Editing an antibody Fv against an AlpA family regulator

The target is an AlpA family transcriptional regulator from Betaproteobacteria. The site combines its N-terminal loop with several helices and a short connecting loop.

Target sequence: MSKGIFIPATLPLTGKSRWSTIQKYSPVSRETFRKLSLKGRAPRPERMGIRCTYYDNQELHRWLKDPANYQSN

Starting Fv: VH: QVQLVQSGAEVKKPGASVKVSCKASGYTFTDNPINWVRQATGQGLEWMGGMKPNSGFTGYAQKFQGRVTMTTNTAISTAYMELSSLRSEDTAVYYCVRRGYILDGGTLLRISDPWGQGTLVTVSS VL: QSVLTQPPSASGTPGQRVTISCSGSSSIIGSISISWYQQLPGTAPKLLIYSNNNRPSGVPDRFSGSKSGTSASLAIGGLQSEDEADYYCAAWEYNFNLLLVFGGGTRLTVL

Here is the predicted structure of the unmutated complex.
């Protein structure tokens, strides 16, 4: 008999994600995430055109793993 | 000031379903996940699953997959846990718990409080 | 595979310092935060320690937490008779903000 936790599909390990994907995993609201990102305490935004903001998935994984100690480069 | 208040005790027969409610107050309901945890008499705490009210995103422990459904009514700041196909082994106190965070100088700290008062569900033939 | 291991029981006399351990494998816990809960008989668990070593408001400073590697400890200094309770550690898996893993609990007896 299988024991385990049902876990939805994980955040992709590579590439970039928009907030609509990040929202599923984020411990904080969009506004809080943006503020943390601006302070270097959550992943930096990458602009892809005028209104398209993406975040690097490897950095998102680093942040989700240990948000208390995360610092961006 | 932040509170989670659960519905009252229930007695069910094997094969029935139960739906426990958890009403939140004192914080923005849609910003924080709600987790459900149960405890059989004399036993430890067992995580059942959780849900994010703002997106509907859920995660269930595999033991309960297919038998549990977690939903919310954001208009009344209430979370629900429904467990179907009840068995005597499901006799337990069921708790809801808020999953939140604290920002301390830009440092994000995870916190899991408060807990609801618990709802006893008794399954007996 | 994740299991948090706690001793099933602990004891002390009033005024003593007692520690309760919580251990797991590094592959299960990673760099996640540990919390501690007190459960008095017939009541819901109450948060004592979050993010390894932080006390929420209203928790006496004689309760303290620490973490080293994949092991964590709750220390209770100046033990009091009202500290007789069950104590649980819990860990948060980083990939999903929803997952919470509990230790088996430690029953503390105050002699």
């Amino acid at each position: 008999m299988s024991k385990g936790i049902f876990i939805p599909a994980t955040l992709p390990l590579t590439g970039k994600s928009r907030w609509s994907t990040i929202q599923k995993y984020s411990p904080v609201s969009r506004e809080t995430f943006r503020k943390l990102s601006l302070k270097g305490r959550a992943p930096r935004p990458e602009r892809m055109g005028i209104r398209c903001t993406y975040y690097d998935n490897q950095e998102l994984h680093r942040w989700l793993k240990d948000p208390a100690n995360y610092q961006s480069n | 000031q932040v509170q989670l208040v659960q519905s009252g005790a229930e007695v069910k027969k094997p094969g029935a379903s139960v739906k426990v409610s958890c009403k939140a107050s004192g914080y923005t309901f849609t910003d924080n996940p709600i987790n459900w945890v149960r405890q059989a008499t004399g036993q430890g705490l067992e995580w059942m699953g959780g849900m994010k009210p703002n997106s509907g995103f859920t995660g269930y422990a595999q033991k309960f997959q297919g038998r549990v459904t977690m939903t919310t009514n954001t208009a009344i700041s209430t979370a629900y846990m429904e467990l179907s196909s009840l068995r005597s082994e499901d006799t337990a106190v069921y708790y809801c718990v808020r999953r939140g965070y604290i920002l301390d100088g830009g440092t994000l700290l995870r916190i899991s409080d408060p807990w609801g008062q618990g709802t006893l569900v008794t399954v007996s033939s | 595979q994740s299991v948090l291991t706690q001793p099933p029981s602990a004891s002390g006399t009033p005024g003593q310092r007692v520690t309760i351990s919580c251990s797991g494998s590094s592959s299960i816990i990673g760099s996640i935060s540990i919390s501690w809960y007190q459960q008095l008989p017939g009541t819901a668990p109450k948060l004592l320690i979050y993010s390894n070593n932080n006390r929420p408001s209203g928790v006496p400073d004689r309760f303290s937490g620490s973490k080293s590697g994949t092991s964590a400890s709750l220390a209770i200094g100046g033990l009091q008779s009202e500290d007789e309770a069950d104590y649980y550690c819990a860990a948060w898996e980083y990939n999903f903000n929803l997952l919470l893993v509990f230790g088996g609990g430690t029953r503390l007896t105050v002699l």

Every structure and effect described here is computed, and none rests on a binding measurement. Numbering is sequential along each chain. Antibody residues carry a VH or VL label, and unlabelled residues belong to the target. Each mutant is compared with the parent sequence, meaning the best design up to that point.

The first mutant is VH L109F/R110Y, in CDR-H3. VH Leu109 only grazes Ala68, while VH Arg110 hydrogen bonds to the Leu64 backbone. The pair is predicted to boost binding and is carried forward. VH Phe109 rests against Ala68, and VH Tyr110 keeps the backbone bond while packing against Pro27 and Pro67. Aromatic rings sit well on prolines, which may explain the gain, though neither edit is tested alone.

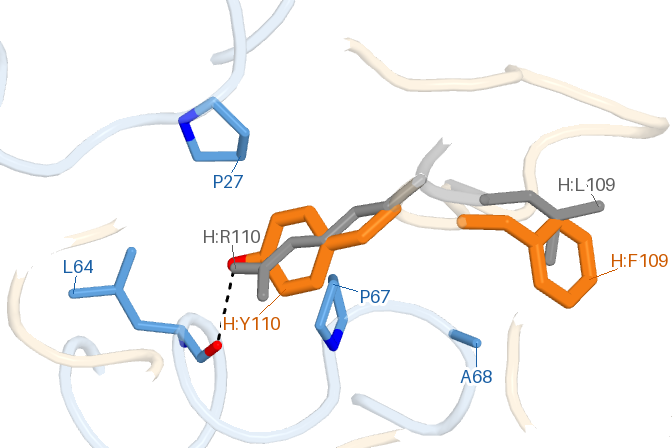
VH L109F/R110Y, with old side chains gray, new ones orange, and target Pro27, Leu64, Pro67 and Ala68 blue. These views use one predicted model apiece and draw its polar contacts as dashes; the discussion ignores those that don't recur across predictions.

Next comes VH K52R/F57G/Y101D. VH Lys52 bonds to the Ser26 backbone, VH Phe57 brushes Lys24, and VH Tyr101 covers Pro27 and Val28. This mutant badly underperforms in silico and is dropped. It cannot be placed reliably on the target. Removing two rings and putting a carboxylate beside a nonpolar patch are both plausible costs.

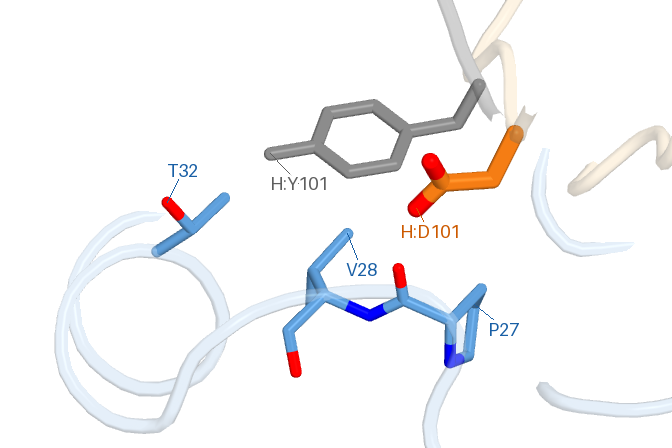
VH Y101D overlaid on the parent pose, with Pro27, Val28 and Thr32.

In CDR-H2, VH F57L/T58W replaces the phenylalanine near Lys24 and a threonine with no consistent contact. The combination is expected to help, and it becomes the parent sequence. The pose shifts, with VH Leu57 against Ile7 and Tyr25, VH Trp58 on Pro8, and VH Lys52 gaining bonds to the Gln23 and Lys24 backbones. Better coverage of the hydrophobic N-terminal loop probably contributes.

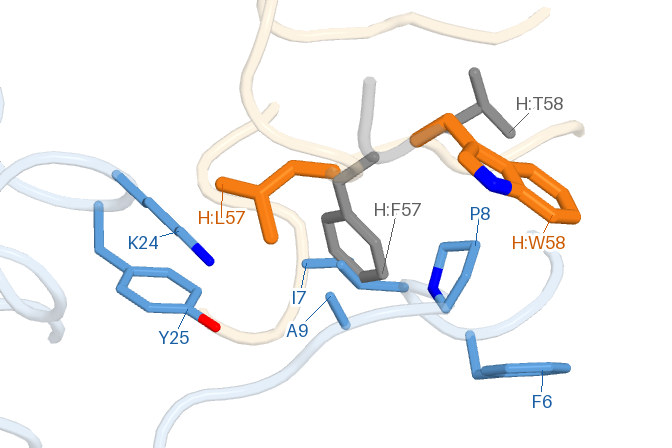
VH F57L/T58W in the mutant's pose, with Ile7, Pro8, Lys24 and Tyr25.

VH G56M adds a side chain where glycine skims Ile7, Pro8 and Ala9. The edit is predicted to destabilize the complex and is not kept. Methionine finds little to touch, and although VH Thr107 gains packing with Arg41, VH Lys52 loses its Lys24 bond and VH Leu108 leaves Trp63. The loop may need glycine's small size or flexibility.

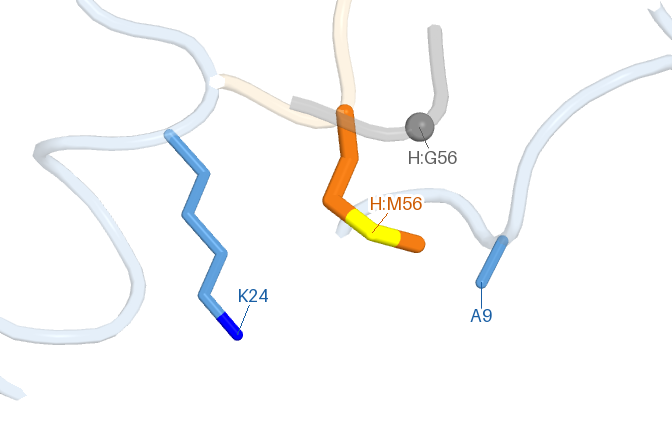
VH G56M near Ala9 and Lys24.

VH N32G with VL F96L alters two light contacts, the former with Pro27 and the latter with Phe6 and Ile7. Predicted binding is essentially unchanged, so the parent sequence stays. VH Gly32 makes no lasting contact, while VL Leu96 settles on Ile7. Either both positions are tolerant or the effects cancel.

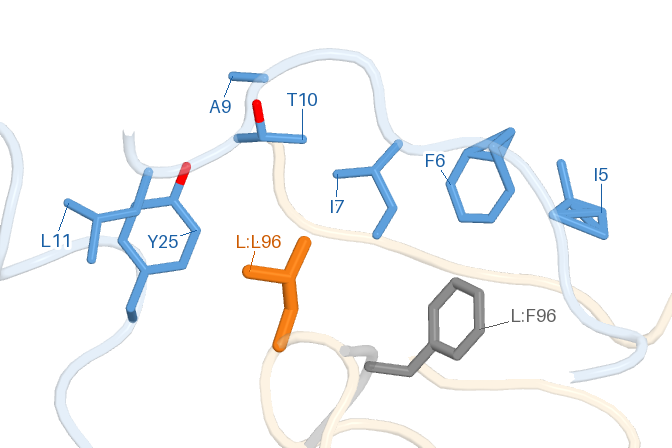
VL F96L among Phe6, Ile7, Thr10 and Tyr25.

In VH L57F/Y110F, the outgoing leucine touches Ile7 and Tyr25, and the tyrosine spans Pro27, Pro67 and the Leu64 backbone. These edits are expected to hurt and are set aside. VH Phe110 keeps both prolines but lacks the hydroxyl for the backbone bond. The pose shifts, VH Phe57 meets Phe6 and Pro8, and CDR-H2 loses contacts with Lys24. Either edit could be responsible.

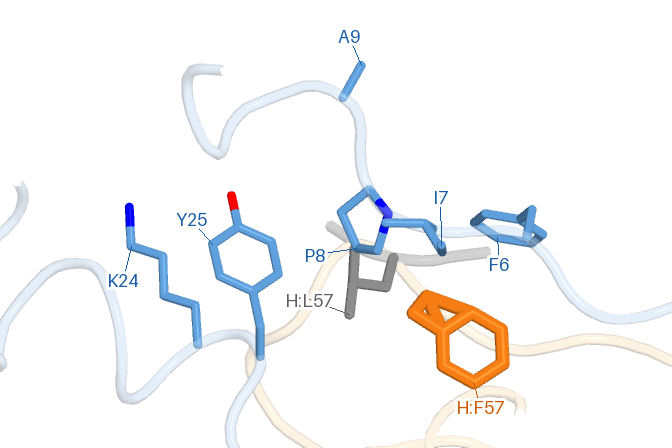
VH L57F with Phe6, Ile7, Pro8 and Tyr25.

VH K52M changes a lysine that lies against Lys24 and bonds to the backbones of Gln23, Lys24 and Ser26. It is predicted to diminish binding, so lysine stays. Methionine reaches Tyr25 but makes none of those bonds, and VH Leu108 loses Trp63. Carbonyls exposed at the end of a helix likely prefer a positively charged donor to a greasy side chain.

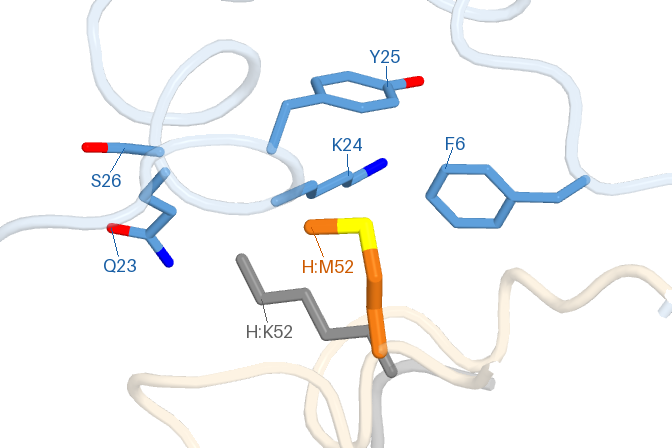
VH K52M beside Gln23, Lys24, Tyr25 and Ser26.

The next mutant pairs VH L108I with VL Y94I. VH Leu108 nestles among Val28, Trp63 and Pro67 and shares a backbone hydrogen bond with Ala68. VL Tyr94 bonds to His61 and lies along Leu64 and Lys65. The pair is predicted to destabilize the complex severely and is discarded. No dependable pose emerges, perhaps because two anchors are disturbed together.

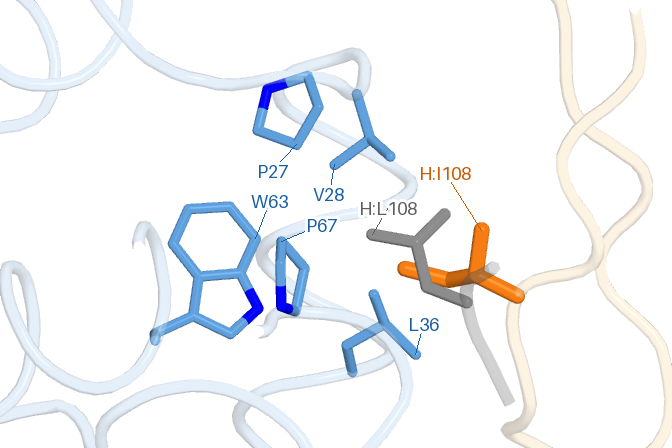
VH L108I with Val28, Leu36, Trp63 and Pro67.

VH G56R/L108F with VL N97T edits the same leucine, the glycine beside Ile7 to Ala9, and an asparagine that grazes Tyr25. In silico it underperforms by a wide margin, leaving the parent sequence in place. The model finds no convincing arrangement. Crowding at either VH position is possible, but the edits cannot be separated.

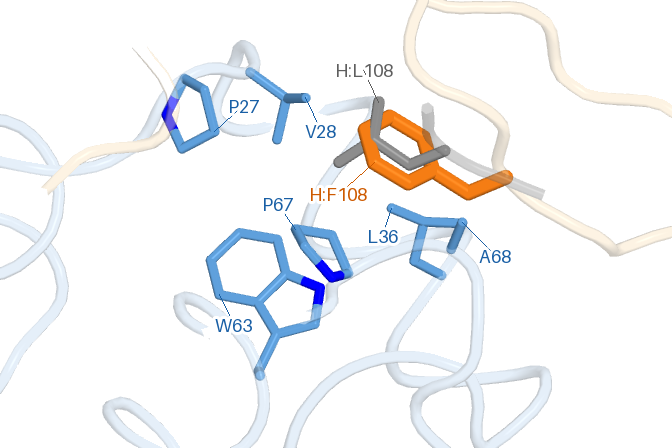
VH L108F with Val28, Trp63, Pro67 and Ala68.

Another mutant combines VH L108F, at the Val28 and Pro67 patch, with VL I28L/E93L, where neither original residue holds a target contact. It is expected to hurt greatly and is not kept. Again the pose is unresolved. The shared phenylalanine is the natural suspect, although indirect effects from VL remain possible.

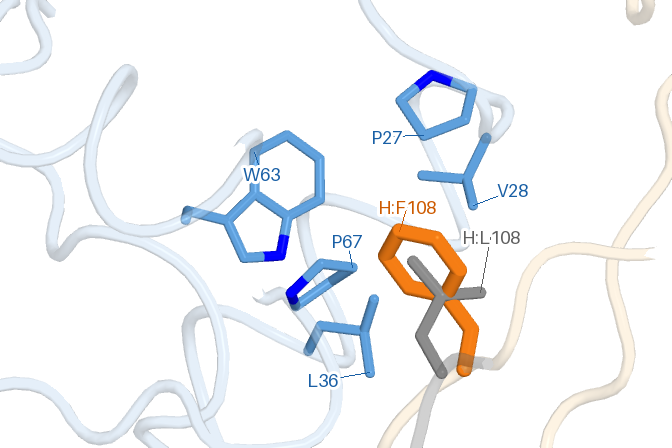
VH L108F amid Pro27, Val28, Leu36, Trp63 and Pro67.

In CDR-H1, VH D31W replaces an aspartate that just reaches Ser26 and Pro27. The edit is predicted to stabilize the complex and joins the parent sequence. Tryptophan lies against Trp19, Val28 and Ser29. Elsewhere, VH Ser55 takes over the Lys24 backbone bond from VH Lys52, VL Phe96 gains Thr10, and VH Leu108 loses Trp63. The broad indole probably buries surface that a short, charged side chain leaves exposed.

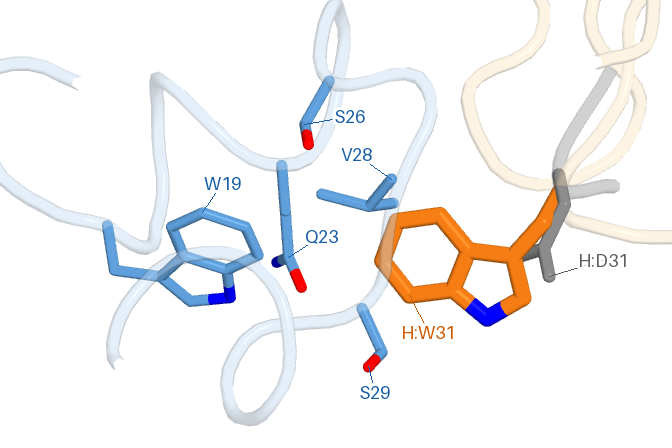
VH D31W with Trp19, Gln23, Val28 and Ser29.

VL S51N changes a CDR-L2 serine at the fringe of Ala68. This mutant underperforms in silico, and serine is retained. Asparagine is just as peripheral, and VH Trp31 even gains Gln23, so the contacts do not explain the result.

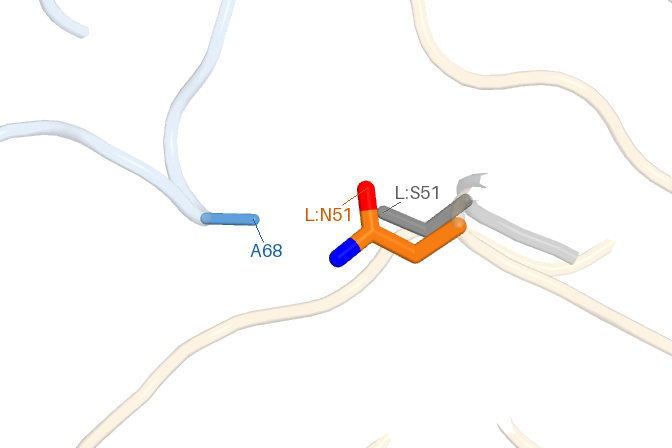
VL S51N next to Ala68.

Then comes VH Y101T/T107K with VL E93I. VH Tyr101 covers Pro27 and Val28, VH Thr107 bonds to Arg41 and touches Ala68, and VL Glu93 brushes Lys3. Together the edits are predicted to boost binding, and all are adopted. VH Thr101 keeps Pro27, VH Lys107 lies along Arg41 and Ala68, and VL Ile93 has no stable partner. VH Trp31 adds packing with Gln23, VH Lys52 meets Tyr25, and VH Asn54 bonds to the Gln23 backbone. The gain may come from neighbouring loops seating better, but no single edit can claim it.

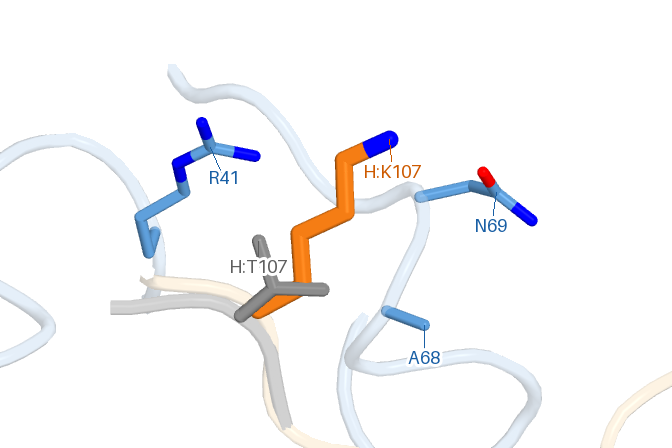
VH T107K with Arg41, Ala68 and Asn69.

VH L108I now appears alone, at a leucine touching Val28, Leu36 and Pro67 and bonded to the Ala68 backbone. It is predicted to diminish binding sharply, so leucine stays. Isoleucine keeps those contacts and adds Trp63, yet VH Trp31 loses Trp19, Gln23 and Val28. Branching nearer the backbone may change how CDR-H3 sits, with the cost appearing in another loop.

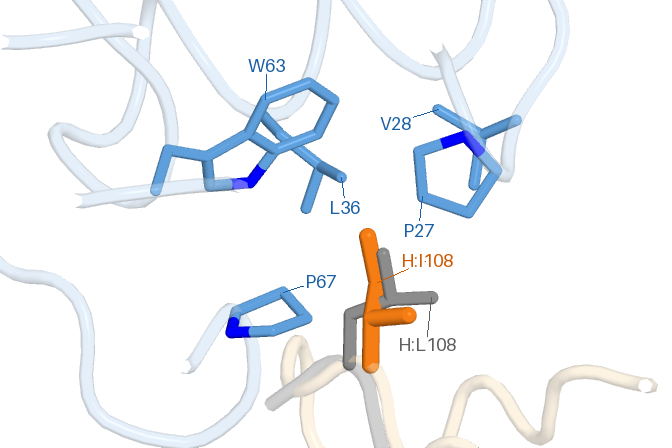
VH L108I surrounded by Val28, Leu36, Trp63 and Pro67.

VH T101Y/Y110R restores two starting residues. VH Thr101 touches Pro27, while VH Tyr110 holds both prolines and the Leu64 backbone. The reversion heavily underperforms in silico and is dropped. VH Tyr101 still meets Pro27, and VH Arg110 keeps Pro67 and the bond but gives up Pro27. VH Gln65 gains Phe6, whereas VH Trp31 and VH Lys52 lose packing. The backbone bond alone seems a poor substitute for the ring, though the bulkier VH Tyr101 may share the blame.

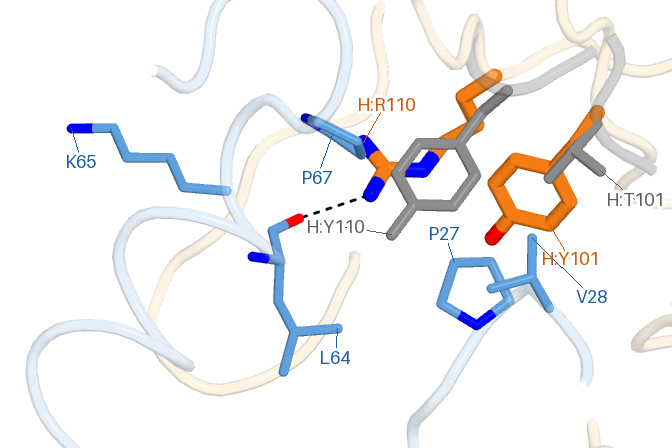
VH T101Y/Y110R with Pro27, Val28, Leu64 and Pro67.

VH T101L/Y110L puts leucine at those same two Pro27 contacts. This is expected to hurt a great deal, and the parent sequence stands. VH Leu110 touches both prolines but cannot bond to Leu64, and VH Leu101 only skims Pro27 and Val28. CDR-H2 also loses contacts with Tyr25 and Gln23. Hydrophobicity alone apparently does not satisfy this pair of positions.

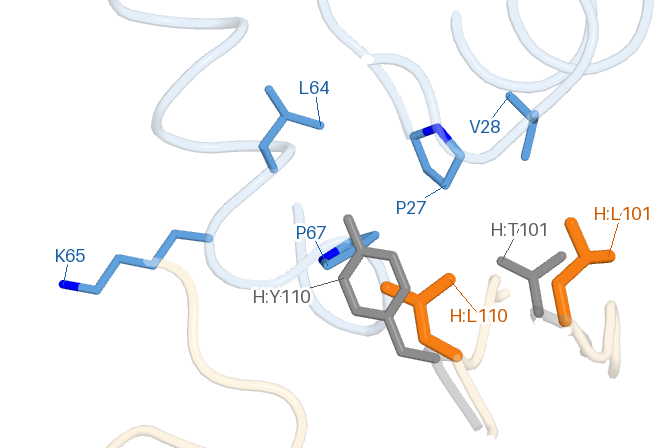
VH T101L/Y110L with Pro27, Val28, Leu64 and Pro67.

VH F109A with VL L98Q replaces a ring resting on Ala68 and a leucine lightly touching Leu64. The mutant is predicted to destabilize the complex strongly and is not adopted. VL Gln98 bonds to the Leu64 backbone and VL Ser33 to Asp66, but VH Ala109 hardly reaches Ala68, and VH Trp31 and VH Lys52 lose packing. The original side chains may brace the loops in a way that new hydrogen bonds cannot replace.

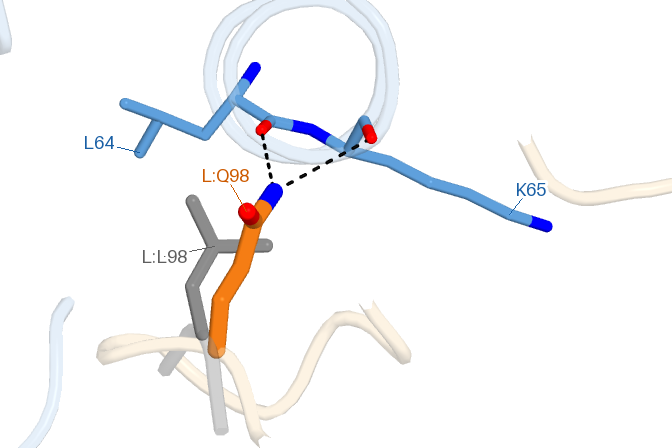
VL L98Q beside Leu64 and Lys65.

The best design carries VH D31W/F57L/T58W/Y101T/T107K/L109F/R110Y and VL E93I. It far outperforms the starting Fv in silico, and its interface is modelled with confidence.

Final Fv: VH: QVQLVQSGAEVKKPGASVKVSCKASGYTFTWNPINWVRQATGQGLEWMGGMKPNSGLWGYAQKFQGRVTMTTNTAISTAYMELSSLRSEDTAVYYCVRRGTILDGGKLFYISDPWGQGTLVTVSS VL: QSVLTQPPSASGTPGQRVTISCSGSSSIIGSISISWYQQLPGTAPKLLIYSNNNRPSGVPDRFSGSKSGTSASLAIGGLQSEDEADYYCAAWIYNFNLLLVFGGGTRLTVL

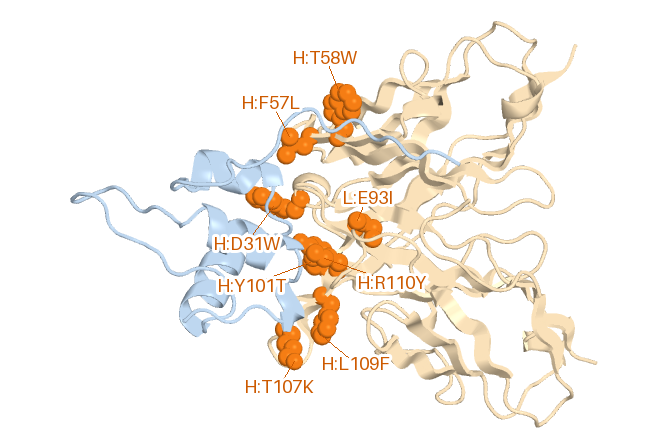
The whole final complex, with the target pale blue, the Fv pale orange and the edited side chains as orange spheres.

For this target, the predictions favor closely fitted packing around Pro27, Val28 and Pro67. That means leucine at VH 108, tryptophan at VH 31 reaching toward Trp19, and tyrosine at VH 110, which offers both a ring for the prolines and a hydroxyl for the Leu64 backbone. VH Phe109 and VH Thr101 accompany them, though both are tested only in combination.

Around that core, the predictions favor hydrogen bond donors facing the backbone from Gln23 to Ser26, especially VH Lys52, supported by VH Asn54 and VH Ser55. VL Tyr94 holds the His61 helix, while VL Phe96, VL Leu99 and VH Trp47 give the N-terminal loop nonpolar cover. They argue against methionine at VH 52, bulk at VH 56, asparagine at VL 51, and combinations that strip the ring from VH 109 or the ring or hydroxyl from VH 110. They also disfavor reshaping VH Leu108, where even isoleucine carries a large predicted cost.